User: The target is a head-tail joining protein from Sphingomonas, possibly just one domain of it, and the binder is a 93-residue minibinder.

Target sequence: MGFSERRRFLVDAGFEEFGEPAEYIDVTAGTKLPVVIRRRDRDEEDRFGNVSIKSRSIIFRVRSWQVRQPQPGDLIEVSGGDLAGLYEVRPDPMLDAKGVWDCPVERRAQ

Starting binder: MEKQLKKLIKKSNKVAKKLKKLLKFLKENKDKLSEEEVEEVKKLLRQLKRMYIKVMLQIEDIADEVSPSYREEVNEAFEQFSKIIKAFNKIVQ

Here is the predicted structure of the unmutated complex.
């Protein structure tokens, strides 16, 4: 097993253990696909200081092998848990070296 | 960052050792244990698995920020992780 495959195995294990089931809705294509997301609060706080206190800035992580290119305006519907609800992807999703997208999101009323 | 990585790898090895021992114990003794005893061992295994994944994710978070001289050590930790989790999935279901 190569380094990329071992890294992917760990990423998958983390999503399986700590993630939330969700549905990614590609608004332009009109398609829906099941995904697992993980919340990440730390990147925006680390970059801009203490933003998490004043901000509803939420980052959902999604694996690029589930969603190849998340787009602003797309939707993520979280099935259950503390994060249950509908979210809109905001500018700009960023892909990390592990192949995981950090998607800024905002909760939508519904 | 390199000091933190060494600490995390040591922690991962400690958890890995506990997991290996307990997986071997369950595999070798499952037929000799009561249903309740098996479930108790499985609960402890699941707890250790969660801890192991958390530690490995912490290593992953900083792995790209350390010098290339640590990449082999990180690779070994990832490989060990993969083997142990695969064994866990076979034995614990």
């Amino acid at each position: 097993m190569g380094f990329s495959e071992r890294r992917r195995f760990l990423v998958d294990a983390g999503f399986e253990e700590f993630g939330e089931p969700a549905e990614y809705i590609d608004v332009t294509a009109g398609t829906k696909l099941p995904v697992v997301i993980r919340r990440r609060d730390r990147d925006e706080e680390d970059r801009f200081g203490n933003v998490s206190i004043k901000s509803r800035s939420i980052i959902f992580r999604v694996r690029s092998w589930q969603v190849r290119q998340p787009q602003p305006g797309d939707l993520i519907e979280v099935s259950g848990g503390d994060l249950a609800g509908l979210y809109e992807v905001r500018p700009d999703p960023m892909l990390d070296a592990k192949g995981v997208w950090d998607c800024p999101v905002e909760r939508r009323a519904q | 960052m390199e000091k933190q990585l060494k600490k995390l790898i040591k922690k991962s090895n400690k958890v890995a050792k506990k997991l290996k021992k307990l997986l071997k114990f369950l595999k070798e003794n499952k037929d000799k244990l009561s249903e309740e005893e098996v479930e108790e061992v499985k609960k402890l295994l699941r707890q250790l698995k969660r801890m192991y994944i958390k530690v490995m994710l912490q290593i992953e978070d900083i792995a790209d920020e350390v010098s290339p001289s640590y990449r082999e050590e990180v690779n070994e930790a990832f490989e060990q992780f993969s083997k142990i989790i695969k064994a866990f999935n076979k034995i614990v279901q």

What does the site look like?

Advisor: It is mostly helical. The target's Phe3, Phe9, Leu10, Ala13 and Phe18 offer nonpolar surface, with charges from Arg6, Arg7, Glu17 and, on a loop, Lys98. The binder faces them with its second and third helices. No binder here has been made or tested, so all structures and binding effects are predictions.

User: How does binding shift, if at all, with F81I?

Advisor: It is predicted to shift downward. In the starting design, Phe81 on the binder's third helix lies against the target's Phe9, Leu10 and Ala13. With isoleucine there is no reliable pose to inspect, but a smaller, branched side chain may cover that patch less well than a ring. The starting design remains the current lead.

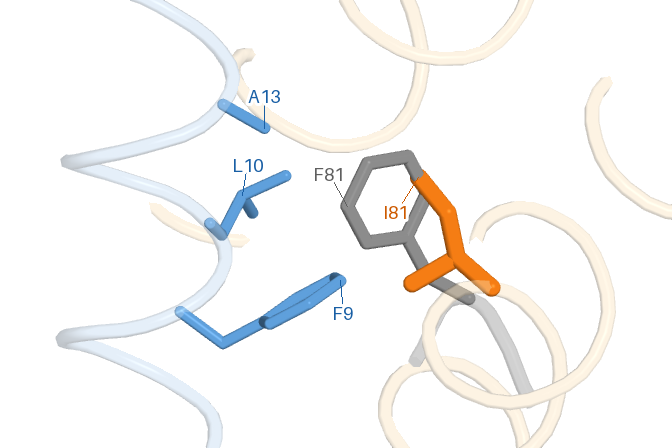
F81I near the target's Phe9, Leu10 and Ala13, with the old side chain gray, the new one orange and target residues blue. Throughout, dashed lines are the polar contacts of just the one model drawn; the description keeps to bonds found in a majority of the models.

User: Is binding preserved, improved or reduced following L57K?

Advisor: Greatly reduced, by prediction. Leu57, on the binder's second helix, touches the target's Leu10 and Phe18. The lysine candidate cannot be placed with confidence, plausibly because a charge is costly between nonpolar side chains. Leucine stays.

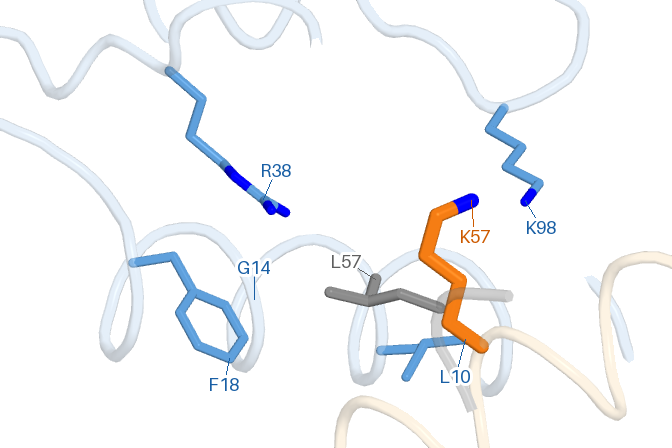
L57K with the target's Leu10, Gly14, Phe18, Arg38 and Lys98.

User: Does N75D+F81L gain or lose affinity?

Advisor: It loses a great deal of predicted affinity and is dropped. The binder's Asn75 rests against the target's Phe3, and its Phe81 covers the Phe9 patch. No dependable pose emerges. A charge beside an aromatic ring and the removal of the binder's own ring could both hurt, but their effects cannot be separated.

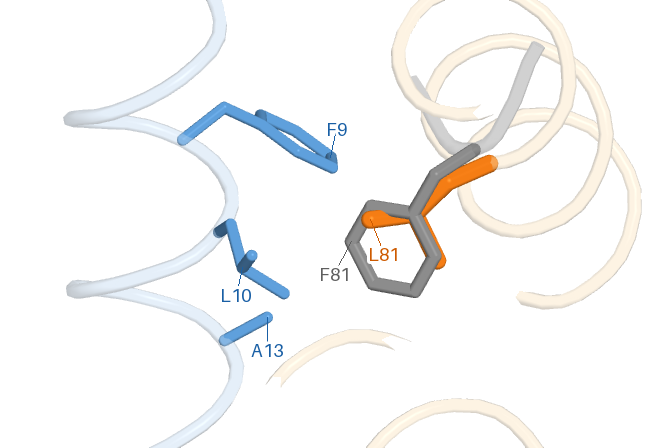
F81L beside the target's Phe9, Leu10 and Ala13.

User: Which way does binding move with D64H+F81L?

Advisor: Sharply downward in the prediction, so the current lead stands. The binder's Asp64 forms a salt bridge with the target's Arg7, which a mostly neutral histidine is unlikely to reproduce. The pose is again uncertain. Every candidate lacking Phe81 has fallen back, which suggests the ring matters, though leucine has not been tried alone.

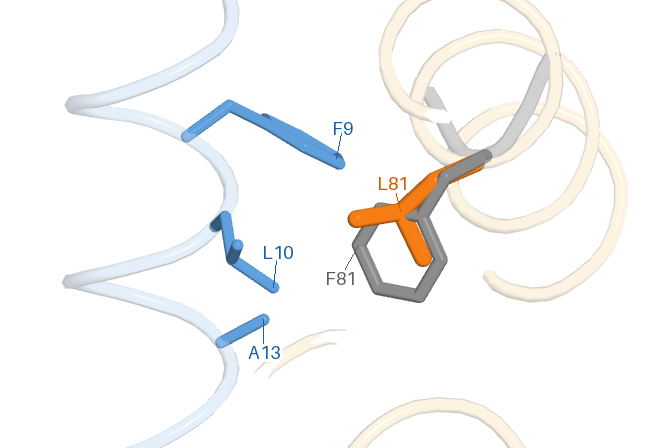
F81L and the target's Phe9, Leu10 and Ala13.

User: Does A63V preserve, improve or reduce binding?

Advisor: It greatly improves predicted binding. Ala63, on the binder's second helix, has no consistent contact with the target, and valine only grazes the target's Phe3 and Arg7. More happens nearby: the binder's Arg71 meets Phe3, its Phe78 reaches Arg7, and its Glu79 forms a salt bridge with the target's Arg6. The added bulk may help settle the binder against this end of the site. This candidate becomes the current lead.

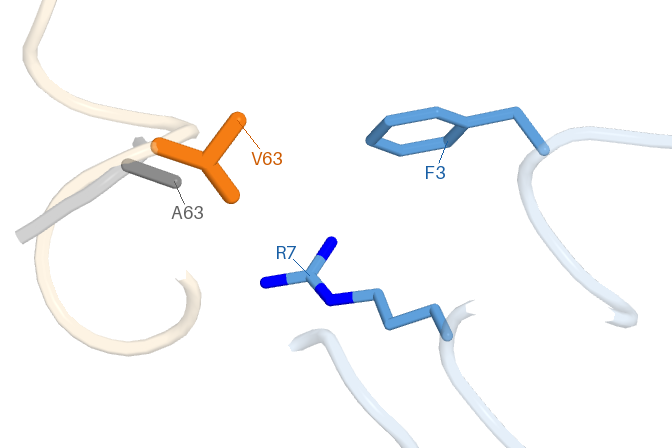
A63V near the target's Phe3 and Arg7.

User: Is affinity gained or lost with E60D+S67L+N75I+S82I?

Advisor: Predicted affinity is gained. The binder's Asp60 keeps glutamate's salt bridges to the target's Arg7 and Lys98 and adds a backbone hydrogen bond with Arg7. Ile82 touches the target's Arg6 as well as Phe9, where serine reached only Phe9. Leu67, in a binder loop, newly brushes the target's Phe3, while Ile75 only skims Phe3 and Arg6.

Elsewhere on the binder, Val74 takes up contact with Phe3 as Arg71 leaves it, and Leu57 slips off the target's Phe18. Extra nonpolar surface may help, but no single replacement can take the credit. All four carry forward.

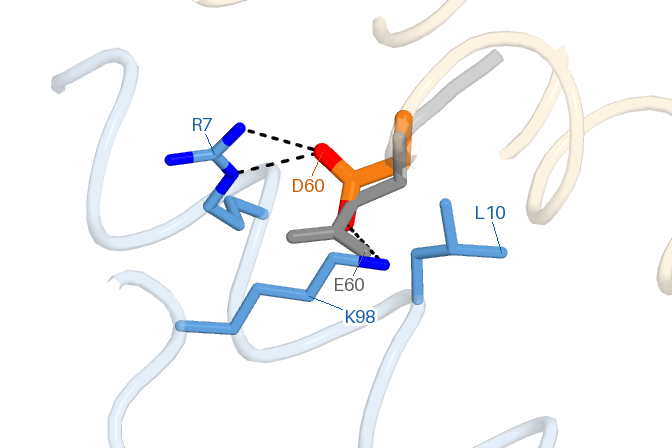
E60D with the target's Arg7, Leu10 and Lys98.

User: How does binding shift with R50V+I53T+L57F+F78L?

Advisor: Far downward, as modelled, and the binder sits differently. Its Val50 gives up arginine's salt bridge to the target's Glu17 and contact with Phe18. Thr53 merely grazes Phe18, whereas isoleucine also met the target's Ala13 and Glu17. Phe57 touches Phe18 in place of the target's Leu10. Leu78 keeps Leu10 but loses the ring's reach to the target's Phe3, Arg6 and Arg7. Thinner contact at both ends of the site probably explains the drop, and none of this is kept.

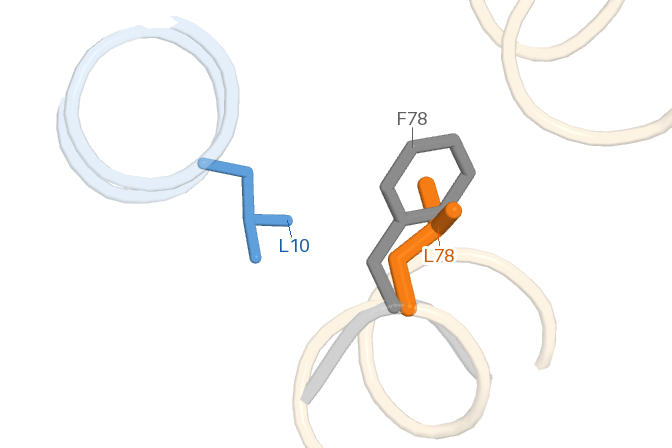
F78L near the target's Leu10, with the old binder laid onto the new pose.

User: Is binding preserved, improved or reduced after K49E+I53V+L57F+I75N?

Advisor: Strongly reduced, according to the prediction. In the current lead, the binder's Lys49 pairs with the target's Glu17, so glutamate puts like charges together. Val53 retains the target's Phe18 but loses Ala13 and Glu17. Phe57 extends from the target's Leu10 to Val11 and Gly14, and Asn75 hydrogen-bonds to the target's Arg6, while the binder's Val74 leaves the target's Phe3. Repulsion is a reasonable suspect, though it is not isolated. The candidate is set aside.

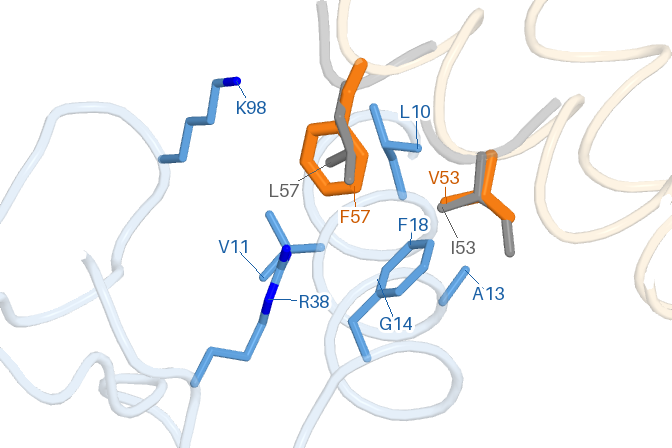
I53V and L57F among the target's Leu10, Val11, Ala13, Gly14 and Phe18.

User: Tell me whether L45A+E79D gains or loses affinity.

Advisor: It gains predicted affinity and becomes the current lead. Neither leucine nor alanine at binder position 45 steadily touches the target. On the third helix, the shorter Asp79 keeps glutamate's salt bridge to the target's Arg6. The binder's Ile75 now lies more fully against Arg6, while Asp60 loses its backbone hydrogen bond. These small changes do not clearly explain the gain.

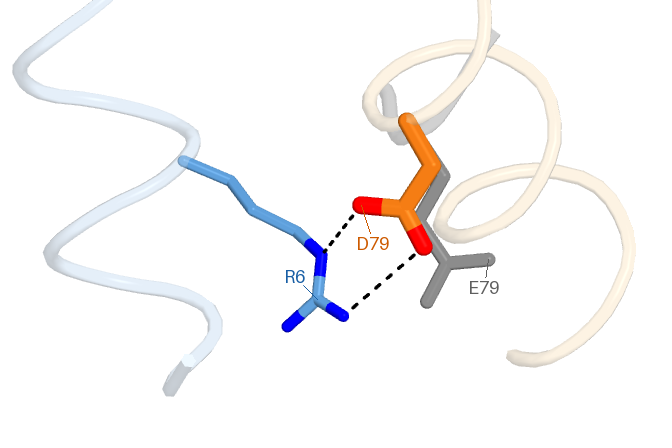
E79D beside the target's Arg6.

User: What shift, if any, comes with D64Y+I82A?

Advisor: A downward one is predicted. The binder's Tyr64 trades aspartate's salt bridge with the target's Arg7 for contact with the target's Ala97. Ala82 still touches the target's Phe9 but, unlike isoleucine, falls short of Arg6. Either loss could be responsible, so Asp64 and Ile82 both stay.

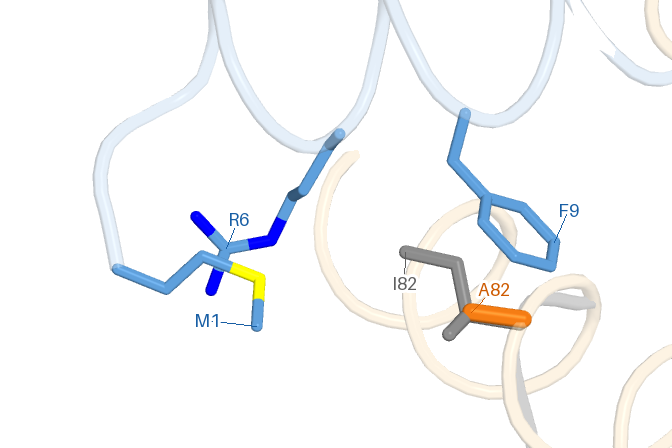
I82A with the target's Met1, Arg6 and Phe9.

User: Does I53F leave binding preserved, improved or reduced?

Advisor: Heavily reduced, in the computed result. Phenylalanine at binder position 53 touches the target's Ala13, Glu17 and Phe18, just as isoleucine does, so the contacts do not explain it. The ring may be too bulky where the helices approach closely. Isoleucine is retained.

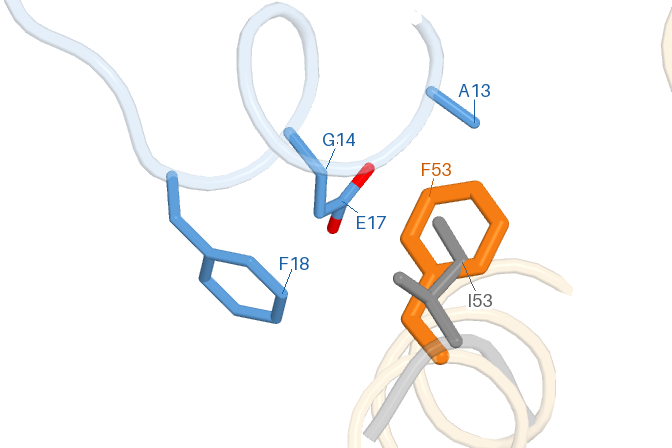
I53F near the target's Ala13, Gly14, Glu17 and Phe18.

User: Does D60V+I85V gain or lose affinity?

Advisor: Neither; predicted affinity is about unchanged. The binder's Val60 still lies against the target's Arg7, Leu10 and Lys98, without aspartate's salt bridges. Val85 touches the target's Phe9 as isoleucine does, though the binder's Lys86 leaves Phe9 and its Leu57 leaves Leu10. The charge at position 60 seems dispensable here, perhaps because the binder's Asp61 and Asp64 can serve the same partners. The current lead is unchanged.

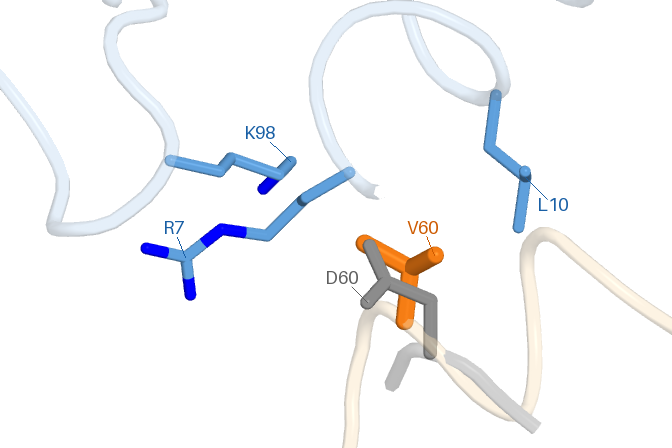
D60V with the target's Arg7, Leu10 and Lys98.

User: Does binding shift with K49L+K54S?

Advisor: It is not predicted to shift appreciably. The binder's Leu49 only brushes the target's Glu17, losing lysine's salt bridge, and Ser54 gives up lysine's contact with the target's Phe18. However, the binder's Arg46 now pairs with Glu17, and its Arg50 hydrogen-bonds to that residue's backbone. These neighbors may compensate, so removing the charge at position 49 looks easier to absorb than reversing it. Neither replacement is adopted.

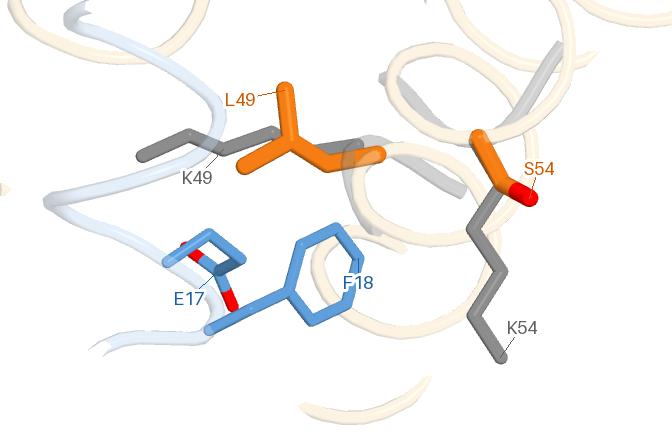
K49L and K54S beside the target's Glu17 and Phe18.

User: Is binding preserved, improved or reduced with R50K+I53V?

Advisor: Roughly preserved, by prediction. The binder's Lys50 keeps arginine's contact with the target's Phe18 but not its salt bridge to Glu17, which the binder's Lys49 now rests against. Val53 this time keeps isoleucine's partners, the target's Ala13, Glu17 and Phe18. Valine therefore seems unlikely to be the sole cause of the earlier fall with K49E+I53V+L57F+I75N. The current lead holds.

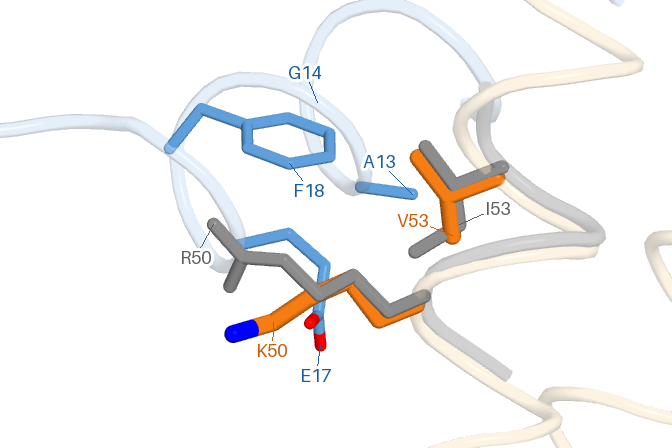
R50K and I53V with the target's Ala13, Gly14, Glu17 and Phe18.

User: Is there a gain or loss of affinity with K54S+L57F?

Advisor: Neither; computed affinity stays about level. The binder's Ser54 again lets go of the target's Phe18. Leu57 touches both Leu10 and Phe18 of the target in the current lead, whereas Phe57 lies along Leu10, Val11 and Gly14. The binder's Arg46 also pairs with the target's Glu17. Position 57 apparently accepts another nonpolar side chain, in contrast to lysine, but the candidate offers no advantage and is not kept.

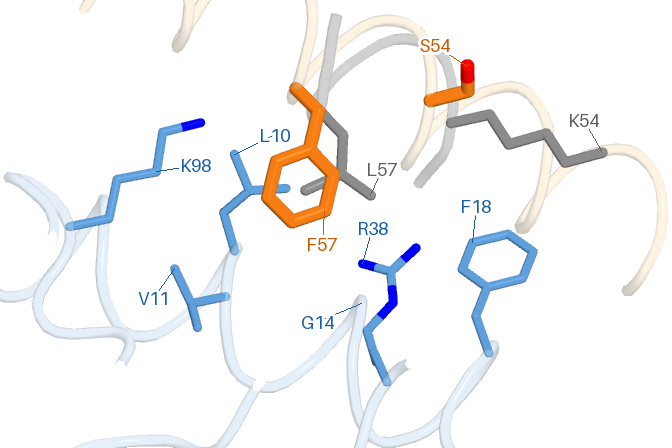
K54S and L57F near the target's Leu10, Val11, Gly14 and Phe18.

User: Where does binding go with K49R+R50L+I75E+F78V?

Advisor: Steeply downward, in the prediction. The binder's Arg49 bridges to the target's Glu16 as well as Glu17, while Leu50 keeps contact with Glu17 and Phe18 but loses the salt bridge. Glu75 touches the target's Phe3 in addition to Arg6. Val78 holds the target's Arg6 and Leu10 but, unlike phenylalanine, misses Phe3 and Arg7, and the binder's Val74 also leaves Phe3. Both candidates that shrink Phe78 fare badly, which implicates the ring without isolating it. Nothing carries forward.

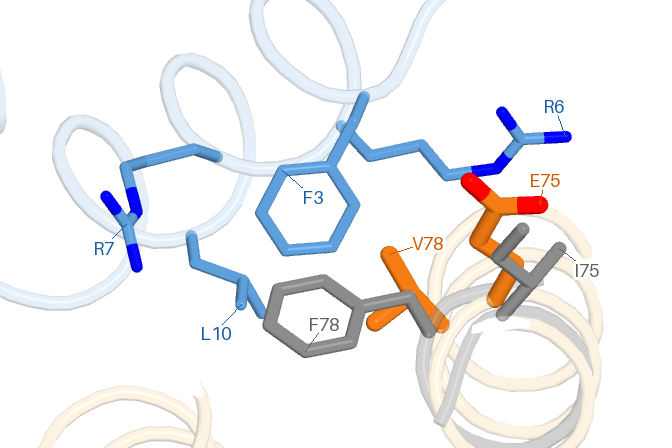
I75E and F78V with the target's Phe3, Arg6, Arg7 and Leu10.

User: Is binding preserved, improved or reduced by K54S alone?

Advisor: Essentially preserved, as predicted. The binder's Lys54 rests against the target's Phe18, which serine only grazes, and the binder's Phe78 loses touch with the target's Arg7. Together with the other Ser54 candidates, this suggests that the long side chain adds little. Lysine stays in the current lead.

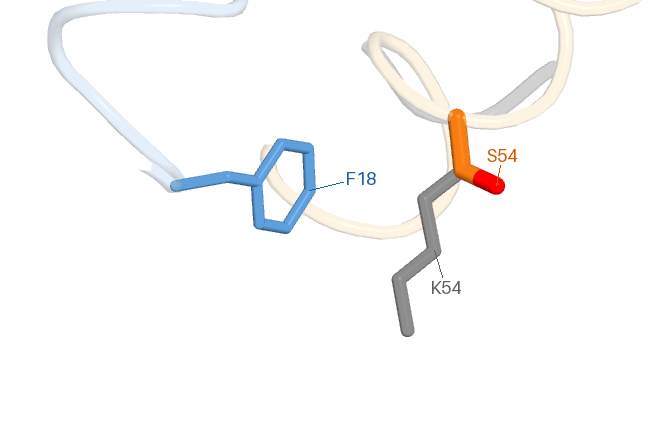
K54S beside the target's Phe18.

User: Tell me whether V63A gains or loses affinity.

Advisor: Neither; predicted affinity is much the same, so valine stays. The binder's Val63 now sits against the target's Phe3, while alanine just skims Phe3 and Arg7. The binder's Asp79 also lies less closely against the target's Arg6. Since the forward replacement brought a large predicted gain, later replacements may have made valine less necessary, although the contacts do not establish that.

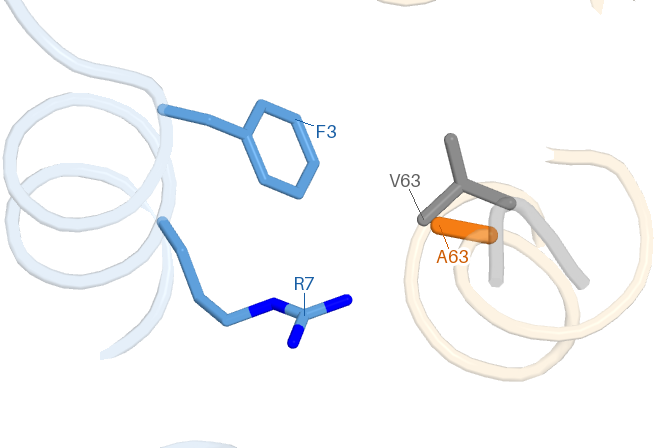
V63A near the target's Phe3 and Arg7.

User: Which design comes out best overall?

Advisor: The one carrying L45A+E60D+A63V+S67L+N75I+E79D+S82I. Its predicted binding is far better than the starting design's, and its interface is modelled with confidence.

Final binder: MEKQLKKLIKKSNKVAKKLKKLLKFLKENKDKLSEEEVEEVKKLARQLKRMYIKVMLQIDDIVDEVLPSYREEVIEAFDQFIKIIKAFNKIVQ

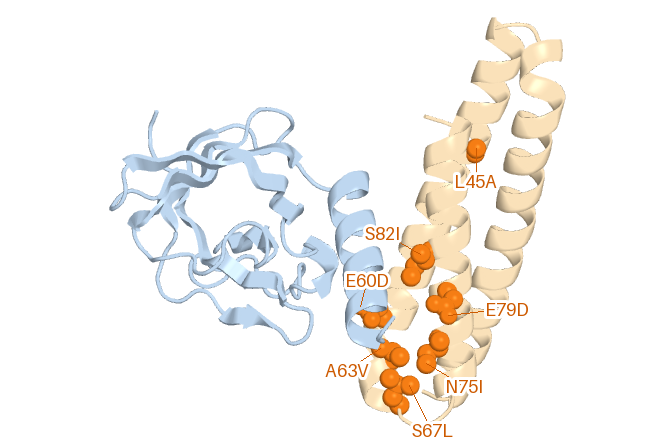
The whole final complex, with the target pale blue, the binder pale orange and side chains that differ from the start as orange spheres.

User: What does this target want from a binder?

Advisor: The predictions favor a nonpolar core along the target's helix. That means phenylalanine at binder position 81 over the target's Phe9, Leu10 and Ala13, and probably another at 78, reaching from Phe3 to Leu10. Position 57 suits leucine or phenylalanine, and 53 a compact branched residue such as isoleucine or valine. Nonpolar side chains at binder positions 63, 75 and 82 accompany the predicted gains near the target's Phe3, Arg6 and Phe9, though the benefit of Val63 depends on its surroundings.

Around that core, the predictions favor complementary charge: acids at binder positions 61, 64 and 79 facing the target's Lys98, Arg7 and Arg6, and basic residues around 49 and 50 facing its Glu17. Some individual salt bridges appear expendable, and binder positions 54, 60 and 85 tolerate the changes tried.

The clearest things to avoid are lysine at 57, phenylalanine at 53 and isoleucine at 81. On evidence from combined replacements only, the predictions also disfavor leucine at 81, shrinking Phe78, replacing Asp64 and placing an acid at 49 beside the target's Glu17.